The target was DaaA, the transcriptional regulator of the F1845 fimbrial adhesin operon.

Target sequence: MNSSDLYLSKKHGRTLSPGKMSESQFWLLAEISPVHSEKVLNALRDFLVLGYTRREACERHEVSQGYFSGALGRIQRTHQAVNRLVPFYISEAGIPYTG

Starting minibinder sequence: NLLPLTREDIIMIIIAALSLAIGLYRYRRNEGVTPARTKRTIRIAISEVREALRRGQITRAQARRDIAYLRRELRAVQ

Predicted starting complex, target first:
């Protein structure tokens, strides 16, 4: 792994940072993500919305850090998919049209 | 006139639309989506329409139509 690859991943995928997501965005994103456990959802909210560390969030909600990491990955992939849709909703030059 | 939508605004619109579509589909097929979760999604969508109106990003007429639709959907979830 190198810094270039990490930087590009953050740029293209909009890697989710702690404490930067609104409450509304989190619950909407959770609704379309394959994450169903209430415990892990609350831990993810602690991390993404409230800015707790991974360890604190997992401890508070009694989830393993492995389970948390898997769920966070699923949320991140869903967020990445949404980001790929954005150009289709902007009327700009180069937006592909379909037949 | 109207203020432009930011990238973040477009992301929220997409997420809200998908959440409504998927949540209502799953609710109607009894696939583990509770009415409470579906209602939360609809209430968040209403709040986002109101915020867009407050920011001058949509017209009053557009906000009225969107909220009327969302309120009808909210009543249907029970």

Every structure and outcome described here was predicted by computation, and none was measured.

Round 1 introduced p.Ser19Ala into the binder's first helix, and the variant scored above the starting design. Ser19 had lain against the target's Leu28 and Glu31, with a hydrogen bond to the Leu28 backbone. Alanine gave up that bond but kept both neighbours, suggesting that a small, nonpolar, helix-favoring residue was worth more here than the hydroxyl. This variant became the current lead.

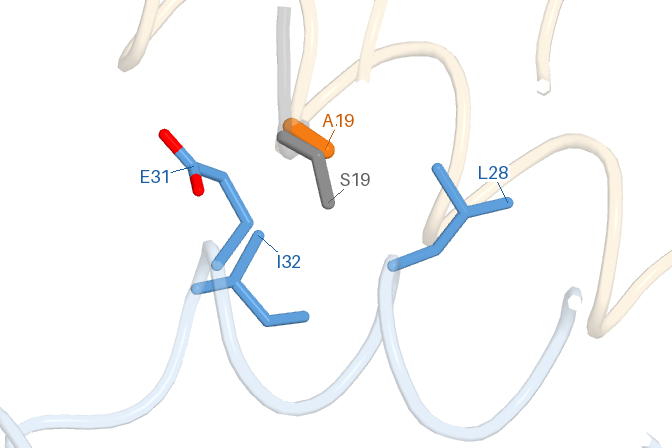
The binder's p.Ser19Ala is shown with the old side chain in gray, the new one in orange, and target residues Leu28, Glu31 and Ile32 in blue. Throughout, dashed lines are the polar contacts of just the one model drawn; the discussion ignores those that don't recur across predictions.

Round 2 paired p.Arg37Gly with p.Ile44Leu in the second helix and scored far below the current lead. Arg37 had formed a salt bridge with target Glu31, while Ile44 had rested on target Ser24 and Leu28. The variant could not be placed reliably on DaaA. Glycine removes the charge and tends to loosen helices, but leucine's different shape may also have contributed.

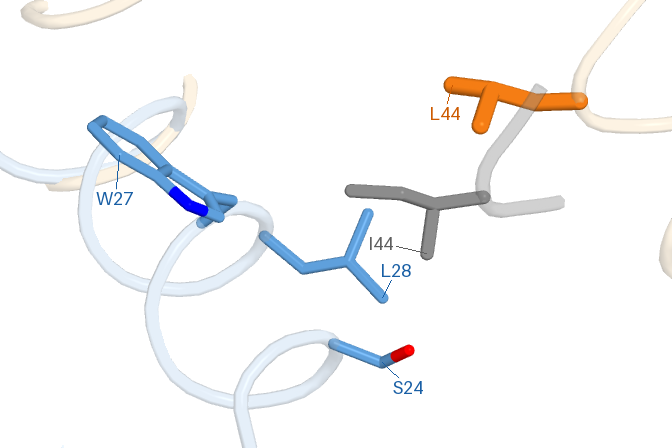
The p.Ile44Leu substitution is overlaid on the earlier pose beside target Ser24, Trp27 and Leu28.

In round 3, p.Ile11Trp and p.Ile14Trp together scored far below the current lead. Both first-helix isoleucines had touched target Val82, and Ile14 also reached target Leu85. No dependable complex emerged. Two tryptophans a turn apart may have overfilled this hydrophobic patch, though neither was tested alone.

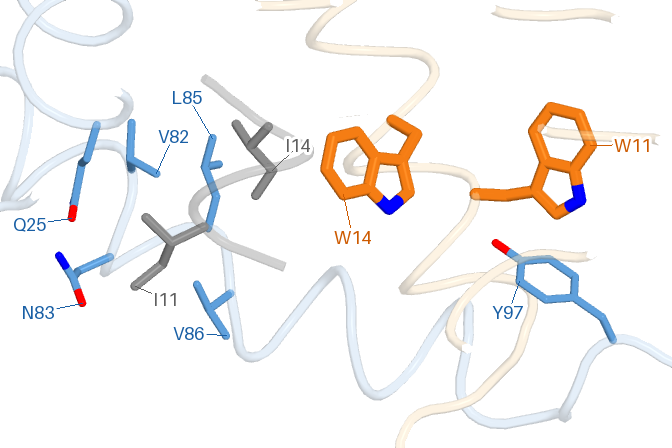
Both p.Ile11Trp and p.Ile14Trp are overlaid on the earlier pose near target Gln25, Val82, Leu85 and Val86.

Combining p.Ile14Lys with p.Ile44Leu in round 4 gave a design that scored far below the current lead. Its binding mode was unresolved. Lysine put a charge where Ile14 had met the target's nonpolar Val82 and Leu85, a plausible penalty because burying a charge strips away its water. The change at binder position 44 could have shared the blame.

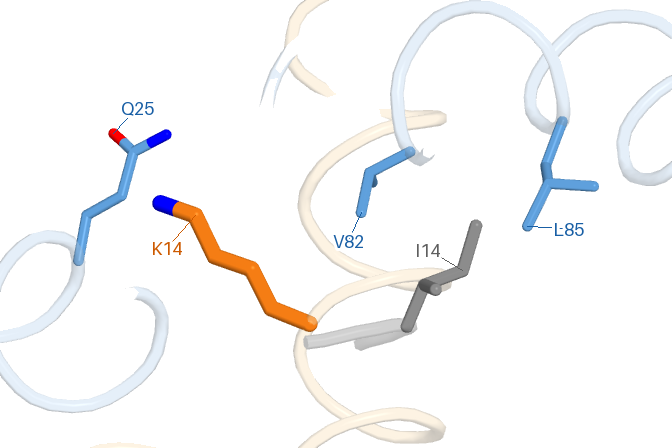
An overlay on the earlier pose shows p.Ile14Lys with target Gln25, Val82 and Leu85.

Round 5 tested p.Arg7Ser and p.Glu48Thr, which scored below the current lead. Early in the first helix, Arg7 had hydrogen-bonded to target Asn83, whereas the shorter serine only grazed target Val86. In the second helix, threonine lost the faint contact Glu48 had made with target Ser24. Reduced reach at either site could account for the decline.

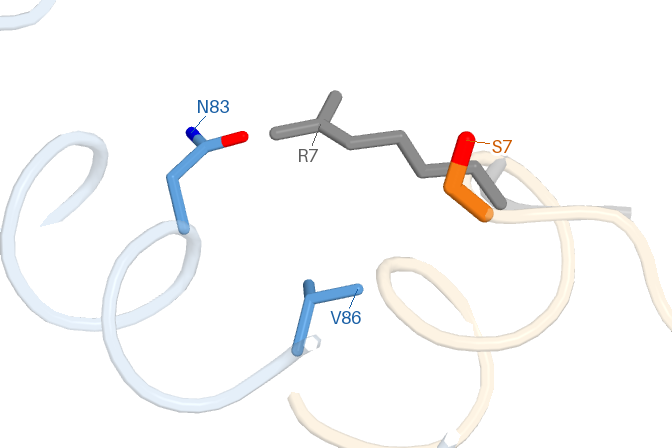
The p.Arg7Ser substitution appears beside target Asn83 and Val86.

On its own, p.Glu48His scored below the current lead in round 6. Histidine brushed target Ser24 just as glutamate had, so the contacts did not explain the difference.

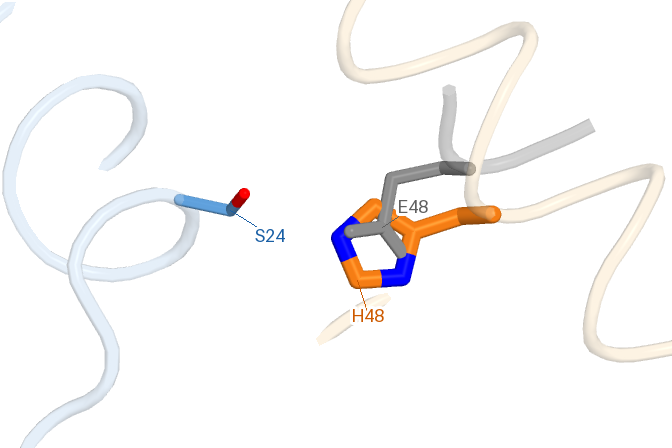
The p.Glu48His substitution is drawn next to target Ser24.

The round 7 variant, carrying p.Ile11Arg and p.Arg26Glu, scored far below the current lead. Ile11 had sat against target Val82, and Arg26, further along the first helix, had lightly touched target Glu31. The new contacts could not be established. A charge beside the valine and repulsion between two glutamates were both reasonable suspects.

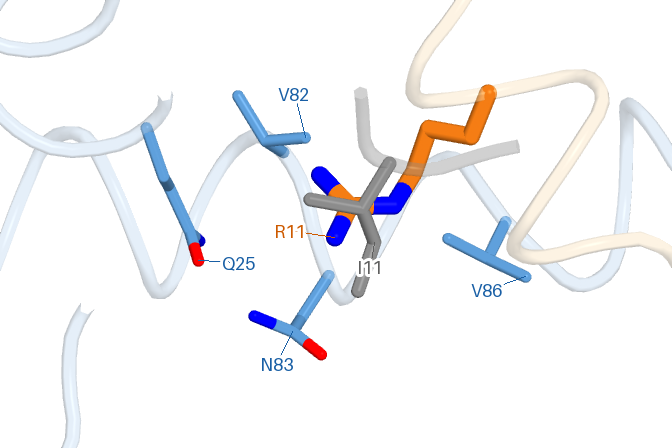
Superimposed on the earlier pose, p.Ile11Arg is shown with target Gln25, Val82, Asn83 and Val86.

Round 8 made the single substitution p.Arg40Tyr and scored far below the current lead. From the second helix, Arg40 had leaned on target Trp27, but with tyrosine the binder's placement became uncertain. Arginine can lay its positive charge over an aromatic ring, an interaction that the stiffer, neutral tyrosine perhaps could not replace.

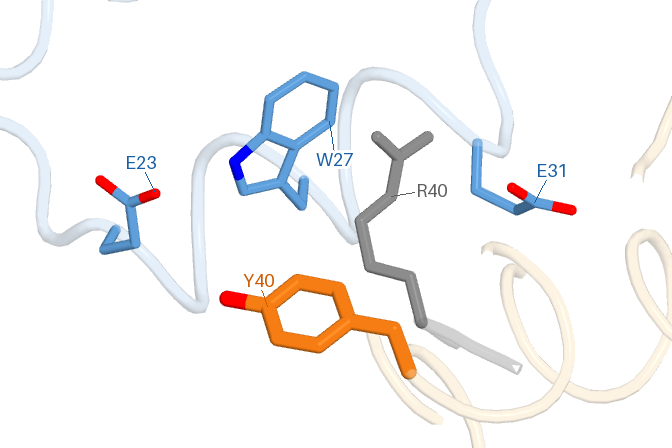
The p.Arg40Tyr substitution is shown among target Glu23, Trp27 and Glu31.

With p.Ile10Glu, round 9 scored below the current lead. This first-helix position still contacted target Val86 and Ile90, but now offered a carboxylate to nonpolar partners, probably a poorer match. Elsewhere, binder Arg7 lost its hydrogen bond to target Asn83, and binder Ile15 exchanged target Gln25 and Ile32 for Leu29. A residue could thus keep its own neighbours while the interface around it shifted.

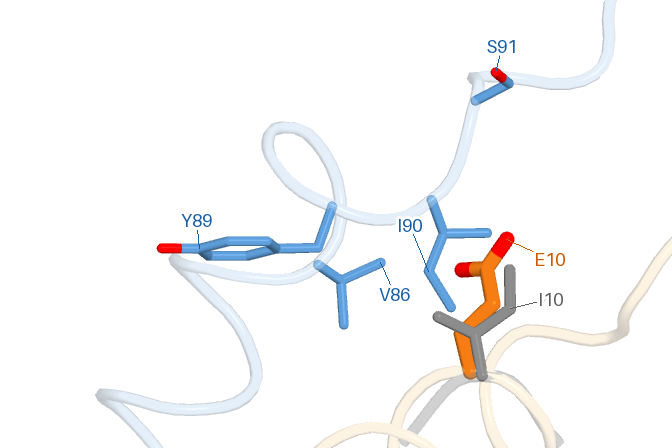
Target Val86, Tyr89, Ile90 and Ser91 are drawn around the binder's p.Ile10Glu.

Round 10 brought p.Arg37Lys and p.Thr41Gln into the second helix, and the pair scored far below the current lead. Arg37 had been salt-bridged to target Glu31, while Thr41 had skimmed target Leu28 and Glu31. No trustworthy arrangement was predicted. Since lysine preserved the charge, crowding by the longer glutamine was a possibility, but the two effects were not separated.

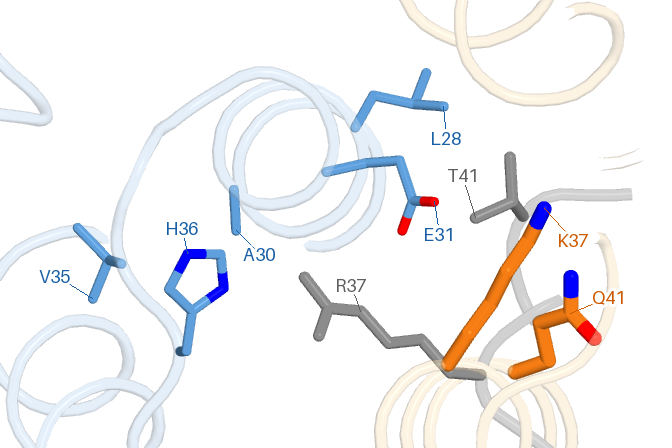
Both p.Arg37Lys and p.Thr41Gln appear near target Leu28, Glu31, Val35 and His36.

In round 11, p.Arg7Lys with p.Arg26Lys scored about level with the current lead, which was retained. Lys7 replaced the hydrogen bond to target Asn83 with glancing contacts to Asn83 and Val86, and Lys26 lost the weak touch on target Glu31. Neither arginine seemed essential in this background, at least when the positive charges remained.

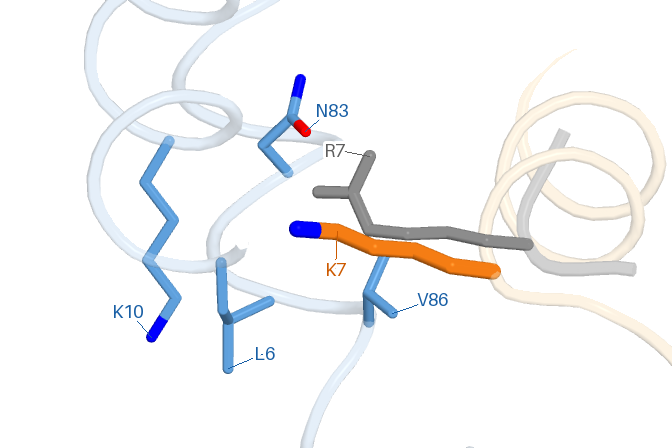
The p.Arg7Lys substitution is drawn with target Leu6, Lys10, Asn83 and Val86.

Round 12 tried p.Ala19Thr, which scored far below the current lead. Alanine had fitted against target Leu28 and Glu31, and threonine left the complex poorly defined. Its branched side chain is larger and less comfortable in a helix. Together with the serine result, this suggested a tight site with little use for a hydroxyl.

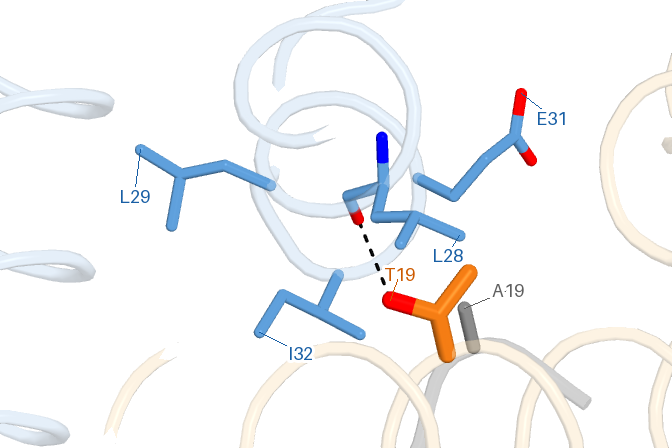
Target Leu28, Leu29, Glu31 and Ile32 are shown around the binder's p.Ala19Thr.

The substitutions of round 13, p.Met12Phe and p.Arg54Lys, scored below the current lead. Met12 in the first helix had nestled against target Ser24 and Gln25, whereas Arg54 in the second had no consistent partner on DaaA. The variant's position was uncertain. A rigid ring may have fitted less well than flexible methionine, although an indirect effect of Lys54 remained possible.

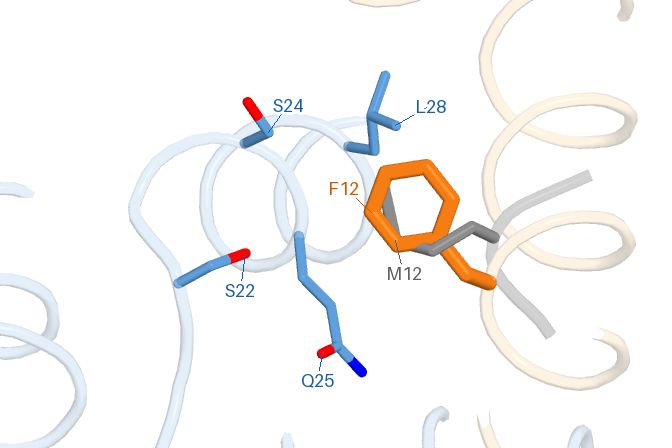
The p.Met12Phe substitution appears with target Ser22, Ser24, Gln25 and Leu28.

Round 14 joined p.Ala19Asn to p.Arg40Glu and scored far below the current lead. No reliable complex was obtained. Asparagine added polar bulk where alanine had met target Leu28 and Glu31, and glutamate reversed the charge that had faced target Trp27. Both binder positions had already proved sensitive, so either substitution might have sufficed.

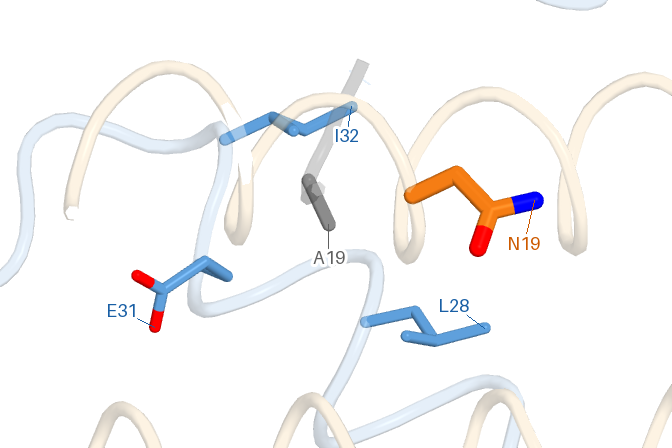
The p.Ala19Asn substitution is laid over the earlier pose beside target Leu28, Glu31 and Ile32.

In round 15, p.Ile15Leu and p.Arg37Lys scored above the current lead, and both were carried forward. Midway along the first helix, Leu15 kept target Gln25, Leu28 and Val82 as neighbours and traded Ile32 for Leu29. Lys37 only brushed target Glu31, so the former salt bridge was dispensable here. Leucine's shape and helical preference may have helped, but it was not tested alone. The tolerance of Lys37 also cast more suspicion on binder Gln41 in round 10.

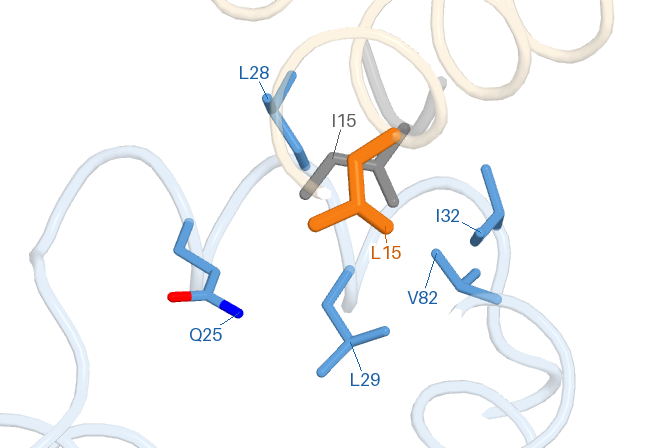
The p.Ile15Leu substitution is shown among target Gln25, Leu28, Leu29, Ile32 and Val82.

Round 16 applied p.Ile14Thr and p.Leu15Tyr, and the result scored far below the current lead. In that lead, Ile14 had covered target Val82, Leu85, Val86 and Tyr89, with Leu15 against target Gln25, Leu28, Leu29 and Val82. The variant found no convincing fit, perhaps because threonine supplied too little nonpolar surface, tyrosine too much bulk, or both.

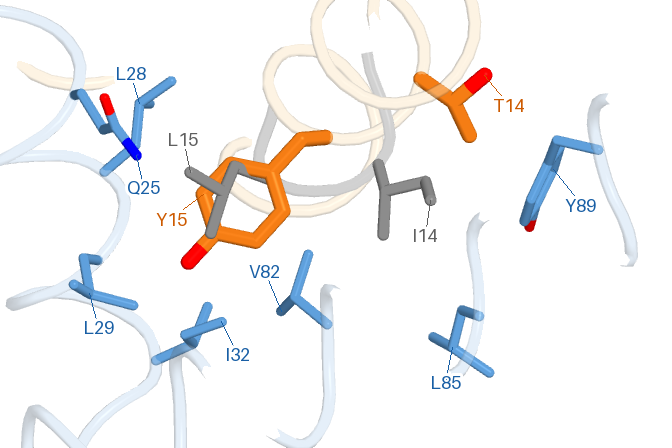
Both p.Ile14Thr and p.Leu15Tyr are overlaid on the earlier pose near target Leu28, Leu29, Val82, Leu85 and Tyr89.

Tested alone in round 17, p.Leu15Tyr scored far below the current lead. The complex was again unresolved, showing that this substitution was damaging enough by itself and leaving the effect of binder Thr14 unknown. The space leucine had occupied among target Leu28, Leu29 and Val82 probably could not accept a large ring with a polar tip.

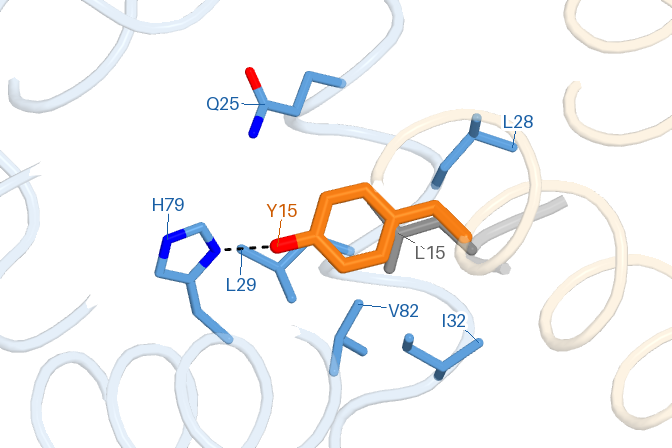
The binder's p.Leu15Tyr is drawn with target Gln25, Leu28, Leu29, Ile32, His79 and Val82.

Round 18 combined p.Ile11Tyr with p.Ile44Ala and scored far above the current lead, which it replaced. Ile11 had by then contacted only target Val86. Tyrosine instead lay against target Gln25, His79, Val82 and Asn83, hydrogen-bonding to Gln25 and His79, while the smaller Ala44 kept target Ser24 and Leu28. A ring bearing a hydroxyl plausibly suited the partly polar surface opposite position 11, although the credit could not be divided between the substitutions.

Other binder residues adjusted too. Arg26 gained a salt bridge to target Glu31, Ile10 reached target Ile95, and Leu15 swapped target Gln25 for Ile32. Arg7 lost its hydrogen bond to target Asn83, and Met12 left target Ser24.

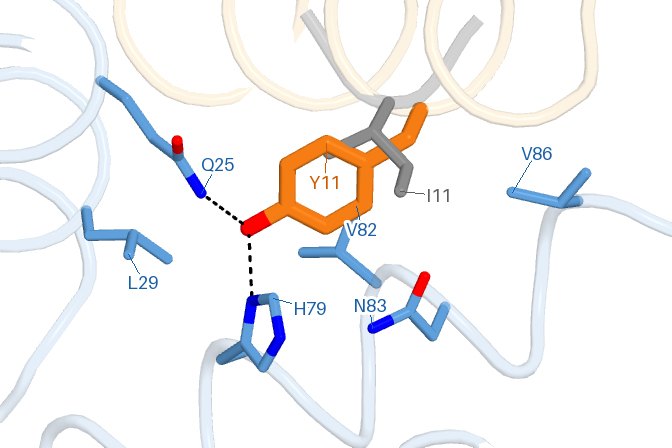
The p.Ile11Tyr substitution appears with target Gln25, Leu29, His79, Val82, Asn83 and Val86.

In round 19, p.Gln57Lys scored above the current lead and was kept. Neither residue at this binder loop position made a lasting contact with DaaA, so the contacts offered no explanation.

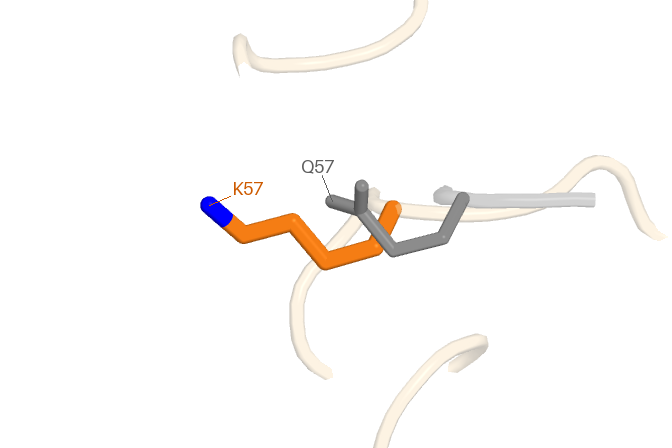
The p.Gln57Lys substitution is shown with no target residue near enough to draw.

The best design overall carried p.Ile11Tyr, p.Ile15Leu, p.Ser19Ala, p.Arg37Lys, p.Ile44Ala and p.Gln57Lys. It scored far above the starting design, and its interface was predicted with confidence.

Final minibinder sequence: NLLPLTREDIYMIILAALALAIGLYRYRRNEGVTPAKTKRTIRAAISEVREALRRGKITRAQARRDIAYLRRELRAVQ

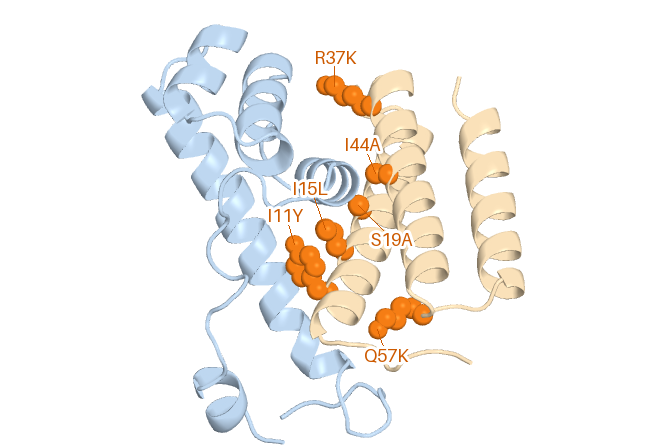
The whole final complex shows the target in pale blue, the binder in pale orange, and side chains that differ from the start as orange spheres.

Taken together, the predictions favored a first helix with a mostly aliphatic face. Ile10 met target Val86 and Ile90, Ile14 covered target Val82, Leu85, Val86 and Tyr89, and Leu15 spanned target Leu28, Leu29, Ile32 and Val82. Leu18 and Ile22, never varied, also lay on target Ile32. Position 19 did best as alanine, and the best design had flexible methionine at 12 and tyrosine at 11, the latter hydrogen-bonded to target Gln25 and His79.

Around that core, the predictions favored Arg40 against target Trp27 and Glu48 beside target Ser24, with alanine sufficient at position 44. In the final model, binder Lys37 and Arg40 formed salt bridges with target Glu38, while binder Arg26 and Thr41 engaged target Glu31. The clearest things to avoid, judging from single substitutions, were a negative charge at binder position 10, tyrosine at 15 or 40, a larger polar residue at 19 and histidine at 48. Charge or tryptophan at 11 and 14, glutamine at 41 and leucine at 44 also appeared unfavorable, though that evidence came only from paired substitutions.